The starting design was an antibody Fv against a bacterial methyltransferase type 11 domain-containing protein. Every structure and binding outcome described here was computed, not measured.

Target sequence: MHIKVGGYFLFNIEHPTFTAGVNEDWIYDENGKPKYWPIDNYYYTGERETNFLGQRVIKQHHTLTQILNPLIKCGFQIEAIEEAMPSADMMGMPGMCHEMRRPMMLLVKVKKV

Starting design: VH: QVQLVQSGAEVRKPGASVKVSCKASGDIGYYYMISWVRQAPGQGLEWMGSISHFYGILAYAQKFQGRVTITADESTSTAYMELSSLRSEDTAIYYCARSGRSGIFILSWGKGTLVTVSS VL: DIQMTQSPSTLSASIGDRVTITCRASEGISSYLAWYQQKPGKAPKLLIYKASTLVSGAPSRFSGSGSGTDFTLTISSLQPDDFATYYCQQSYSSTATFGGGTKLEIK

Here is the predicted structure of the unmutated complex.
């Protein structure tokens, strides 16, 4: 994608703390309640194999440095970052409260300088 | 916490159908999956099928293909399992179960519904 | 469907014994294996998932190991509360399957 000087680019990506999640799942107690989201091997980037509801999924894990610094080096200014959380009207949906316990998505707005 | 509340015991004649309900309550997550597992008296566990309404996933064990229908009603947080063409061998406790996110392992089980098929 | 072969079907043991139960998959399932404990008249309970992850709050004497096709559940020192039936289950594919169960009885 080619961005003119002064132009904006907005993108989203899975958050590094989400992709660093062990098996992309919670630690559960004996009653099946999610206790916490374990993060491990954060600096060991690259492919991570997961299984989502019985389907094999290959994802990429990148650090914040790997996501953000190349943009700066390529002449972009970071205008805003949002670690997305559910909107207020989504908070009534069953289980949405767990999305407040770790970010799943990272939104980045950059400007070409 | 999650609770799975199942409908009460059923008695049926061979050849009939039975439909068991499972109402989920508590903080279960919008991407949960409900599985159905049965256990005949003195026997092991048999997985029958699973549904995730949110993701549009529906899977059946080969043994039950054509006889089992699993559905869900998102508005009431209720899953259903219907087994048709009942035989005496279908006498069992039928569990509904909630699966985790990474794979179809079971985090929590309902108390079970006894279905008795007798002539 | 992936076949799960669990052994032994019945195991007699004494309090304090080290107990090992095995589970073999007909094809590779990576580490996507769960273990359940079931006591008479009760629904099963999750004990271990992802082959070796013990549910929070379960006794530390329980452990799981293995990957690929061969898995074990170990109880390091058997206690009275551990006499139950144990099932393995592959969670790798969209059509889950259980092992035949191991009934652990007091000797």
């Amino acid at each position: 994608m080619h961005i003119k000087v002064g132009g904006y680019f907005l993108f989203n990506i899975e958050h590094p703390t989400f992709t660093a999640g062990v098996n992309e799942d919670w630690i559960y107690d004996e009653n099946g309640k999610p206790k916490y989201w374990p993060i491990d091997n954060y600096y060991y980037t690259g492919e991570r194999e997961t299984n989502f509801l019985g389907q094999r999924v290959i994802k990429q894990h990148h650090t914040l440095t790997q996501i953000l610094n190349p943009l700066i080096k390529c002449g972009f200014q970071i205008e805003a970052i949002e670690e997305a959380m559910p909107s207020a009207d989504m908070m009534g949906m069953p289980g949405m409260c767990h999305e407040m316990r770790r970010p799943m998505m990272l939104l980045v707005k950059v400007k070409k300088v | 916490q999650v609770q799975l509340v199942q409908s009460g015991a059923e008695v049926r004649k061979p050849g009939a159908s039975v439909k068991v309900s499972c109402k989920a309550s508590g903080d279960i997550g919008y991407y949960y999956m409900i599985s159905w597992v049965r256990q005949a008296p003195g026997q092991g566990l048999e997985w029958m099928g699973s549904i995730s309404h949110f993701y549009g996933i529906l899977a059946y064990a080969q043994k039950f293909q054509g006889r089992v229908t699993i559905t869900a009603d998102e508005s009431t947080s209720t899953a259903y399992m219907e087994l048709s063409s009942l035989r005496s061998e279908d006498t069992a406790i039928y569990y509904c179960a909630r699966s985790g996110r990474s794979g179809i392992f079971i985090l929590s089980w309902g108390k079970g519904t006894l279905v008795t098929v007798s002539s | 469907d992936i076949q799960m072969t669990q052994s032994p079907s019945t195991l007699s043991a004494s309090i304090g014994d080290r107990v090992t139960i095995t589970c073999r998959a007909s094809e590779g399932i990576s580490s996507y294996l769960a273990w359940y404990q079931q006591k008479p008249g009760k629904a099963p309970k999750l004990l271990i998932y992802k082959a070796s992850t013990l549910v929070s709050g379960a006794p530390s004497r329980f452990s799981g190991s293995g990957s690929g096709t061969d898995f074990t559940l170990t109880i390091s020192s058997l206690q009275p509360d551990d006499f139950a039936t144990y099932y393995c289950q592959q969670s790798y594919s969209s059509t889950a399957t259980f092992g035949g169960g191991t009934k652990l009885e007091i000797k």

HC and LC mark the antibody's heavy and light chains, and residues without a prefix belong to the target. Numbering is sequential along each chain.

CDR-H3 sat between two stretches of the target, the loop from Asn23 to Lys35 and the segment from Asn51 to Gly54. HC Arg101 formed a salt bridge with Glu24, and HC Ser102 hydrogen-bonded to Asp25. HC Met33, HC Tyr55 and HC Ile57 gathered around Leu53, while CDR-H1 reached the helix carrying Met96 and His98. The light chain met Asn51 and the long loop. Each variant was compared with the parent sequence, meaning the best design up to that point.

The first variant combined HC Tyr30 to Phe with LC Ser56 to Ile. The tyrosine had rested against Met96, and the serine had touched Asp29 and made backbone hydrogen bonds with Tyr28 and Glu30. Predicted binding after these mutations was stronger, and both were carried forward. HC Phe30 contacted Met93 as well as Met96, while LC Ile56 kept the serine's contacts and added Ile27 and Lys35. Extra nonpolar contact may have helped at either site, but the mutations were not tested separately.

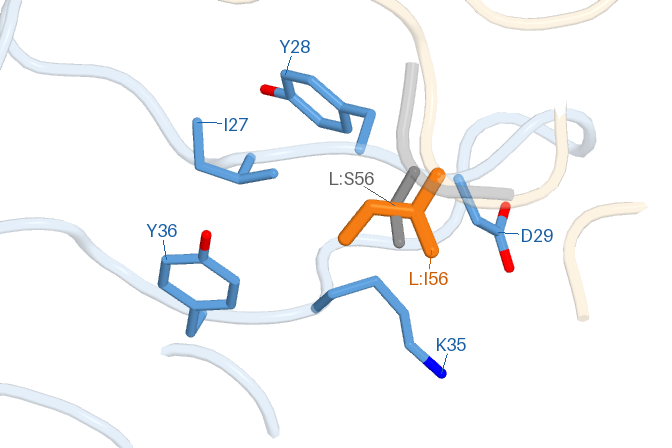
LC Ser56 to Ile near Ile27, Asp29 and Lys35, with the old side chain gray, the new one orange and target residues blue. Dashes in these pictures mark polar contacts in a single prediction; the text counts only contacts that most of the models share.

HC Arg101 to Val replaced the CDR-H3 residue that lay against Phe18 and Phe52 and bonded to both the carboxylate and backbone of Glu24. The computed effect on binding was negative. Valine touched Phe52 and Leu53 and kept a backbone bond to the latter, but lost Phe18 and Glu24, probably for lack of reach and charge. HC Ser102 also lost its backbone bond to Asp25.

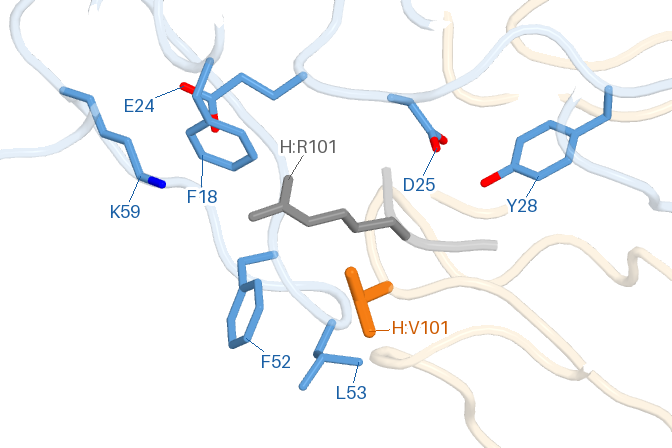
HC Arg101 to Val, with Phe18, Glu24, Phe52 and Leu53.

HC Arg101 to Tyr put an aromatic ring in the same place among Phe18, Phe52 and Glu24. In the prediction, it disfavored complex formation. Tyrosine contacted Phe18, Trp37 and Phe52, and its backbone bonded to Tyr28, but the links to Glu24 and Leu53 disappeared. Both replacements had lost Glu24, suggesting that nonpolar contact could not make up for arginine's polar bonds.

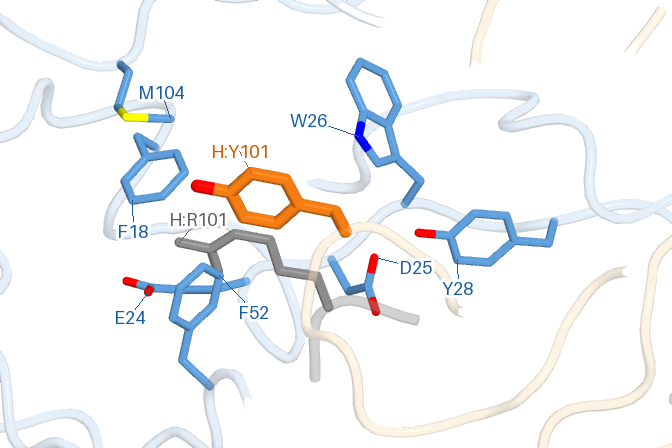
HC Arg101 to Tyr, with Phe18, Glu24, Tyr28 and Phe52.

LC Tyr92 to Asn changed a CDR-L3 residue whose backbone hydrogen-bonded to Asn51. Modelled binding was about the same, so the parent sequence stayed. Asparagine preserved the bond, as might be expected of a main-chain interaction.

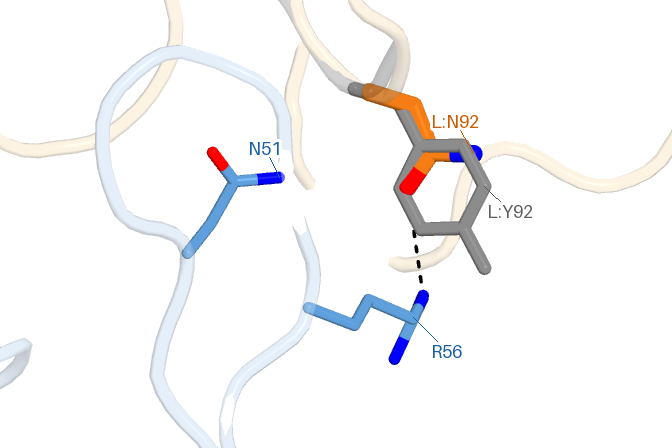
LC Tyr92 to Asn, with Asn51 and Arg56.

The next variant paired HC Gly103 to Arg with LC Ile56 back to Ser. The glycine had bonded to Asn51 through its backbone, and the isoleucine had lain along Ile27, Asp29 and Lys35. The predicted effect on binding was strongly negative. The antibody could not be placed reliably, so no new contacts could be read. Arginine may have been too bulky where the backbone approached the target so closely. Serine had been accommodated in the starting design, which made arginine the likelier cause, though this was not isolated.

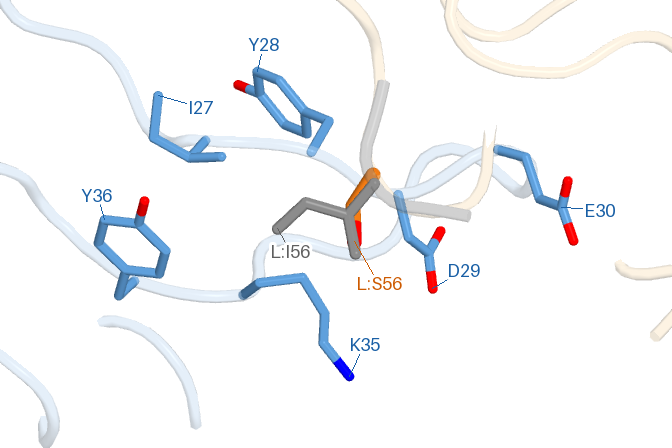
LC Ile56 to Ser near Ile27, Asp29 and Lys35, with the variant laid onto the earlier design's pose.

HC Phe30 to Ile exchanged the CDR-H1 ring beside Met93 and Met96 for a branched side chain. It likely left complex formation about unaffected in the model and was not kept. Isoleucine held Met96 and traded Met93 for Glu99, so a ring seemed unnecessary.

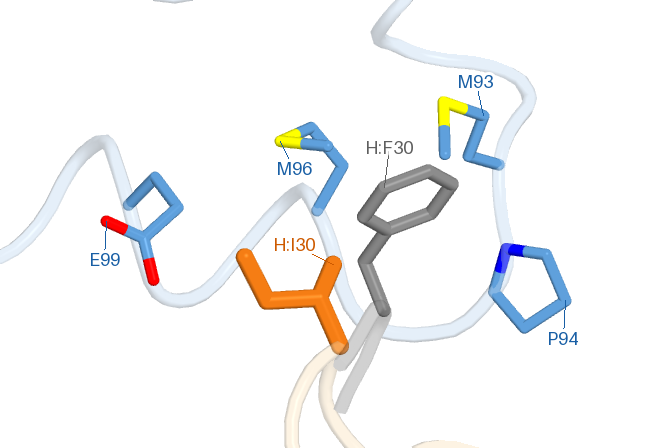
HC Phe30 to Ile, with Met93, Met96 and Glu99.

HC Phe30 to His offered the same methionines a smaller, more polar ring. Binding was predicted to be roughly the same, and phenylalanine remained. Histidine touched both Met93 and Met96. Flexible methionine side chains may have let this patch adapt to different partners.

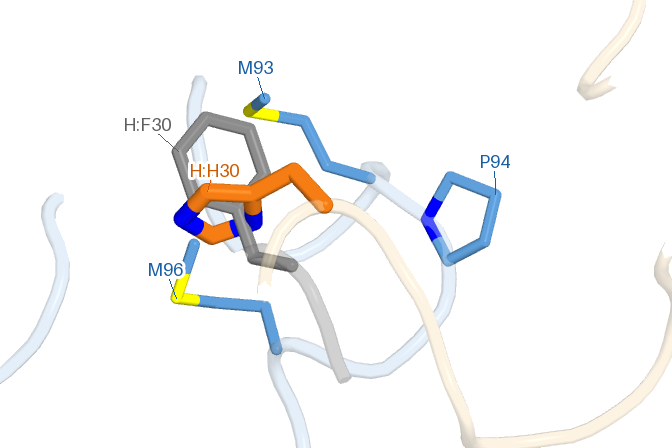
HC Phe30 to His, with Met93 and Met96.

HC Ile104 to Val shortened a CDR-H3 side chain that rested on Leu53. The computed effect on binding was about neutral, and the parent sequence was retained. Valine still reached Leu53, and HC Tyr31 gained contact with Phe52. The smaller hydrophobic group apparently sufficed.

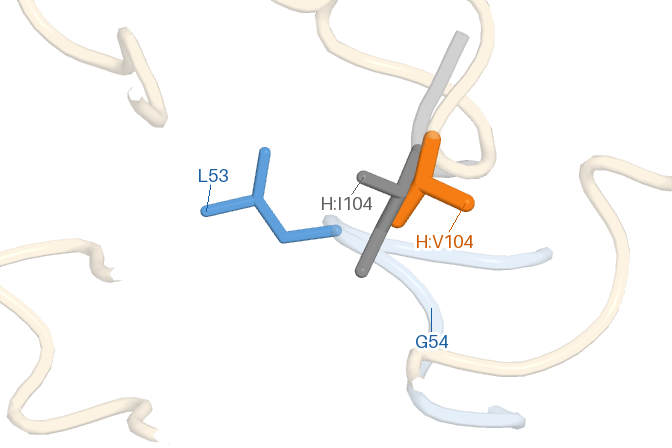
HC Ile104 to Val, with Leu53 and Gly54.

HC Leu107 to Phe enlarged a CDR-H3 residue lying against Tyr28 and Gly32. The model indicated that it disfavored complex formation. Phenylalanine kept Tyr28 but lost Gly32, and HC Phe105 lost its own contact with Tyr28, although HC Phe54 picked up Met93. The added ring may have disturbed the fit around the target's tyrosine.

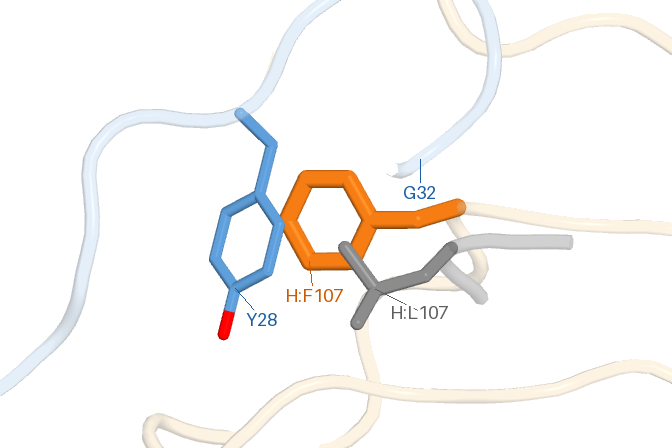
HC Leu107 to Phe, with Tyr28 and Gly32.

HC Gly29 to Pro came together with LC Lys50 to Glu. The glycine, in CDR-H1, had only grazed Pro94 and Gly95, while the lysine, in CDR-L2, had hydrogen-bonded to Asn23. Predicted binding after the pair was about the same, and neither was kept. Proline touched His98, and glutamate still bonded to Asn23, whose neutral amide can partner either charge. Offsetting effects could not be excluded.

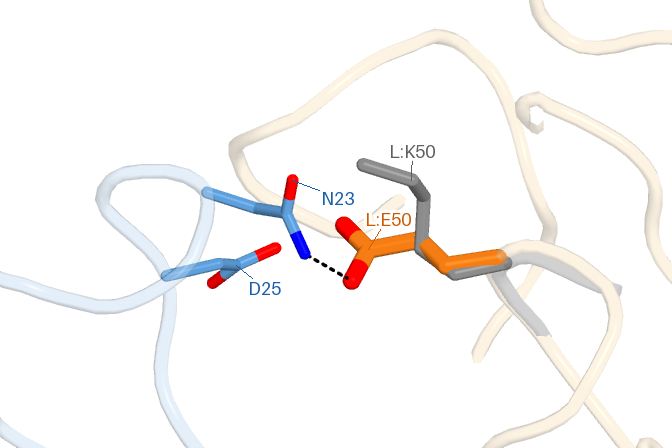
LC Lys50 to Glu, with Asn23 and Asp25.

HC Ser102 to Tyr enlarged a CDR-H3 residue that sat against Asp25, bonding to it and to the backbone of Asn23. The modelled effect on binding was strongly negative. Tyrosine touched Phe18 and Asp25 but made neither bond. HC Arg101 lost its contact with Phe18 and its bond to the Glu24 backbone, and LC Tyr32 lost its bond to Asn51. The ring probably disrupted a tight polar site.

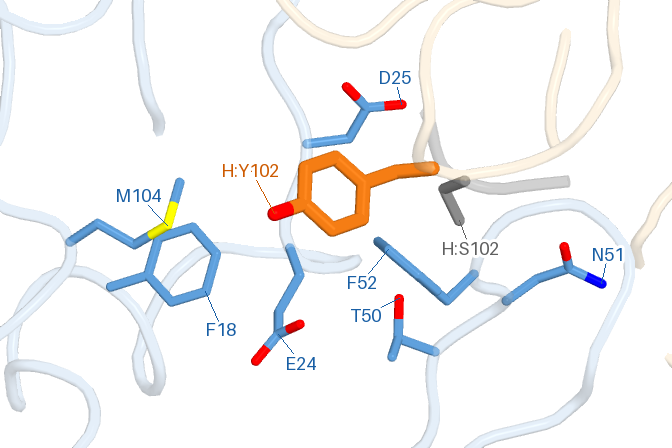
HC Ser102 to Tyr, with Phe18, Glu24, Asp25 and Asn51.

HC Ser52 to Thr added a methyl group to a CDR-H2 residue just brushing Leu53. It was predicted to favor complex formation and entered the parent sequence. Threonine made fuller contact with Leu53, plausibly filling a small gap beside that hydrophobic side chain. Elsewhere, HC Arg101 gained Trp37, while HC Leu107 lost Gly32 and LC Ile56 lost Asp29.

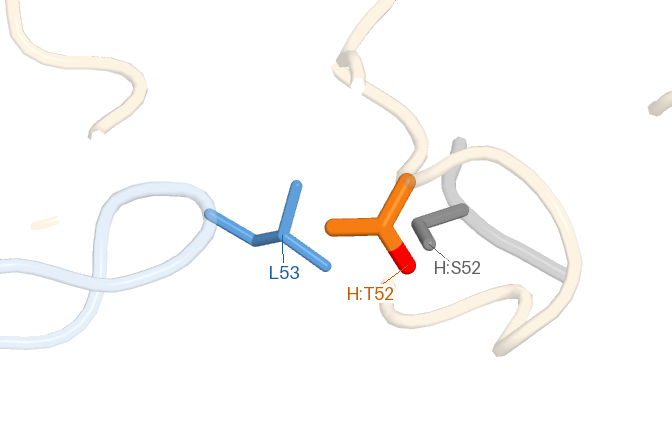
HC Ser52 to Thr, with Leu53.

LC Ser94 to Leu altered a CDR-L3 residue in marginal contact with Gly54. Computed binding was much weaker. Leucine settled against Gly54, HC Arg101 lost Trp37, and other contacts appeared at His98 and Gly32. These small shifts did not explain so large a decline.

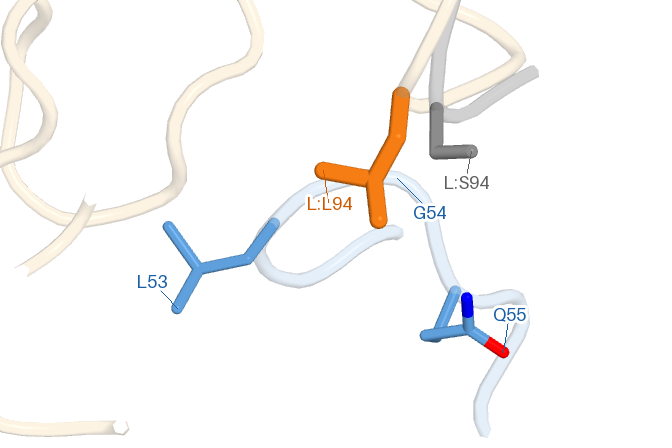
LC Ser94 to Leu, with Leu53, Gly54 and Gln55.

HC Asp27 to Ser was combined with HC Ile28 to Val in CDR-H1. The aspartate had touched Lys33 and hydrogen-bonded to His98, and the isoleucine had skimmed Tyr28, Gly32 and Pro34. Their predicted effect on binding was about neutral, and they were set aside. Serine kept the Lys33 contact and the His98 bond, suggesting that a hydroxyl could stand in for the carboxylate. Valine stayed peripheral, near Gly95 and His98.

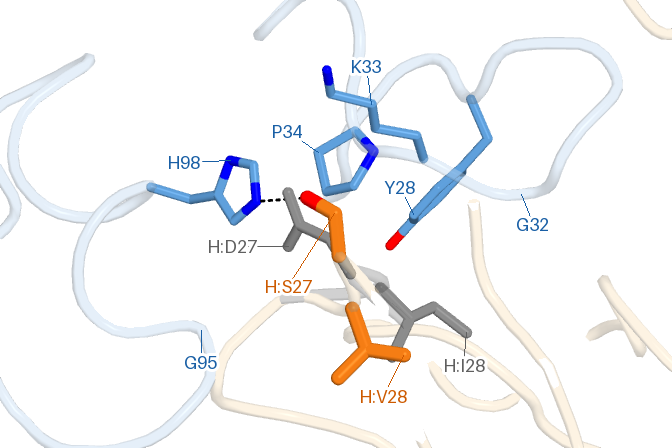
HC Asp27 to Ser and HC Ile28 to Val, with Tyr28, Lys33, Gly95 and His98.

HC Ile104 to Asn made a polar residue of one that, in the current parent sequence, leaned on Asn51. By prediction, it disfavored complex formation. Asparagine only grazed Gly54, and backbone bonds from HC Arg101 to Tyr28 and HC Ser102 to Asp25 were lost, although LC Tyr49 gained bonds to the long loop. Since valine had been tolerated, a branched hydrophobic side chain may have helped seat CDR-H3.

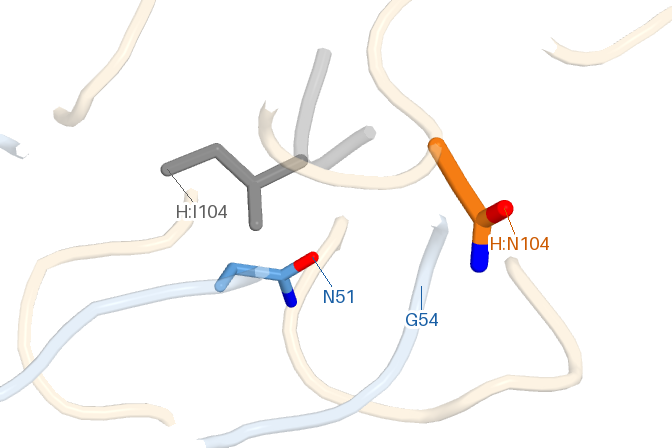
HC Ile104 to Asn, with Asn51 and Gly54.

LC Ile56 to Met changed the CDR-L2 residue that now touched Ile27. Modelled binding was about the same, and isoleucine stayed. Methionine lay against Lys35 instead, apparently exchanging one nonpolar contact for a comparable one.

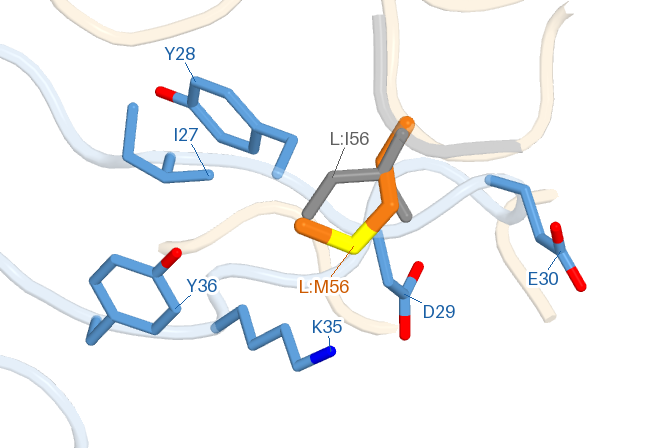
LC Ile56 to Met, with Ile27 and Lys35.

HC Ser102 to Asn modestly enlarged a residue that now touched Asn51, hydrogen-bonded to Asp25 and made backbone bonds with Leu53 and Gly54. The computed effect on binding was strongly negative. Asparagine retained all these interactions, and HC Phe105 lost Tyr28 while other contacts formed at Glu99 and Gly32. The contacts did not account for the size of the drop, but the result with tyrosine also pointed to a size limit.

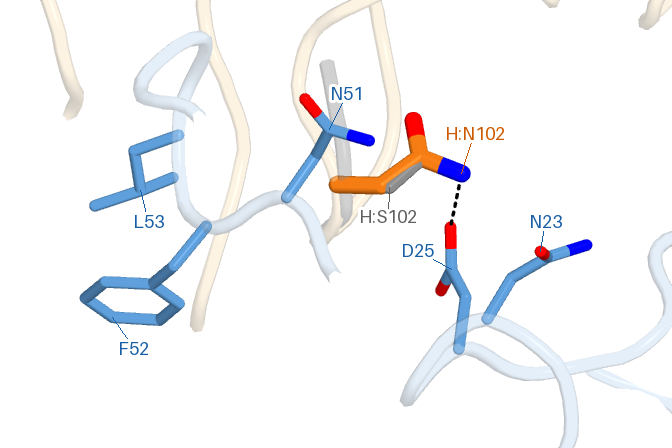
HC Ser102 to Asn, with Asn23, Asp25, Asn51 and Leu53.

HC Gly29 to Ser added a side chain where glycine had lightly touched Pro34, Pro94, Gly95 and His98. It was predicted to favor complex formation and was carried forward. Serine made only glancing contacts itself, but HC Phe30 gained Gly95 and HC Arg98 bonded to the Gly32 backbone. The benefit may have been indirect, through a less flexible or slightly shifted CDR-H1.

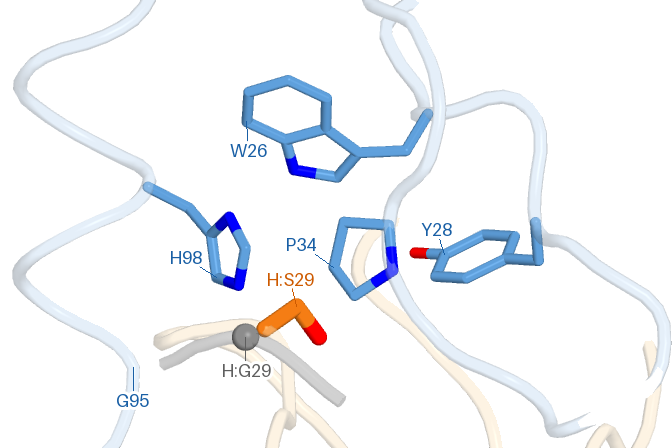
HC Gly29 to Ser, with Trp26, Tyr28, Pro34, Gly95 and His98.

The best design carried HC Gly29 to Ser, HC Tyr30 to Phe, HC Ser52 to Thr and LC Ser56 to Ile. Its predicted binding was far better than that of the starting design, and its interface was modelled with confidence.

Final design: VH: QVQLVQSGAEVRKPGASVKVSCKASGDISFYYMISWVRQAPGQGLEWMGSITHFYGILAYAQKFQGRVTITADESTSTAYMELSSLRSEDTAIYYCARSGRSGIFILSWGKGTLVTVSS VL: DIQMTQSPSTLSASIGDRVTITCRASEGISSYLAWYQQKPGKAPKLLIYKASTLVIGAPSRFSGSGSGTDFTLTISSLQPDDFATYYCQQSYSSTATFGGGTKLEIK

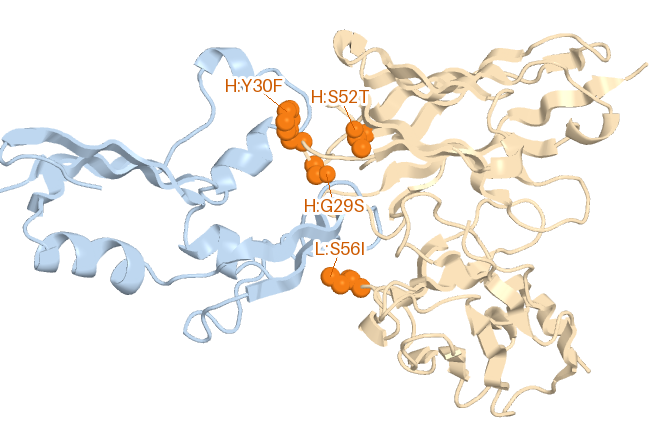
The whole final complex, with the target pale blue, the binder pale orange and side chains that differ from the start as orange spheres.

For this target, the predictions favored a closely fitted CDR-H3. HC Arg101 supplied a long, positive side chain that reached Glu24 past Phe18 and Phe52, and HC Ser102 supplied a small hydroxyl for Asp25. A branched hydrophobic residue suited HC position 104, and leucine was preferred to phenylalanine at HC position 107, beside Tyr28. Keeping HC Gly103 appeared prudent, though it was never changed alone.

Around that core, the predictions favored small additions: threonine at HC position 52 against Leu53, and serine at HC position 29. HC position 30 accepted phenylalanine, isoleucine or histidine against Met96, and LC position 56 accepted isoleucine or methionine. The changes they argued against were removing HC Arg101, enlarging HC Ser102, making HC position 104 polar, and putting leucine at LC position 94 beside Gly54.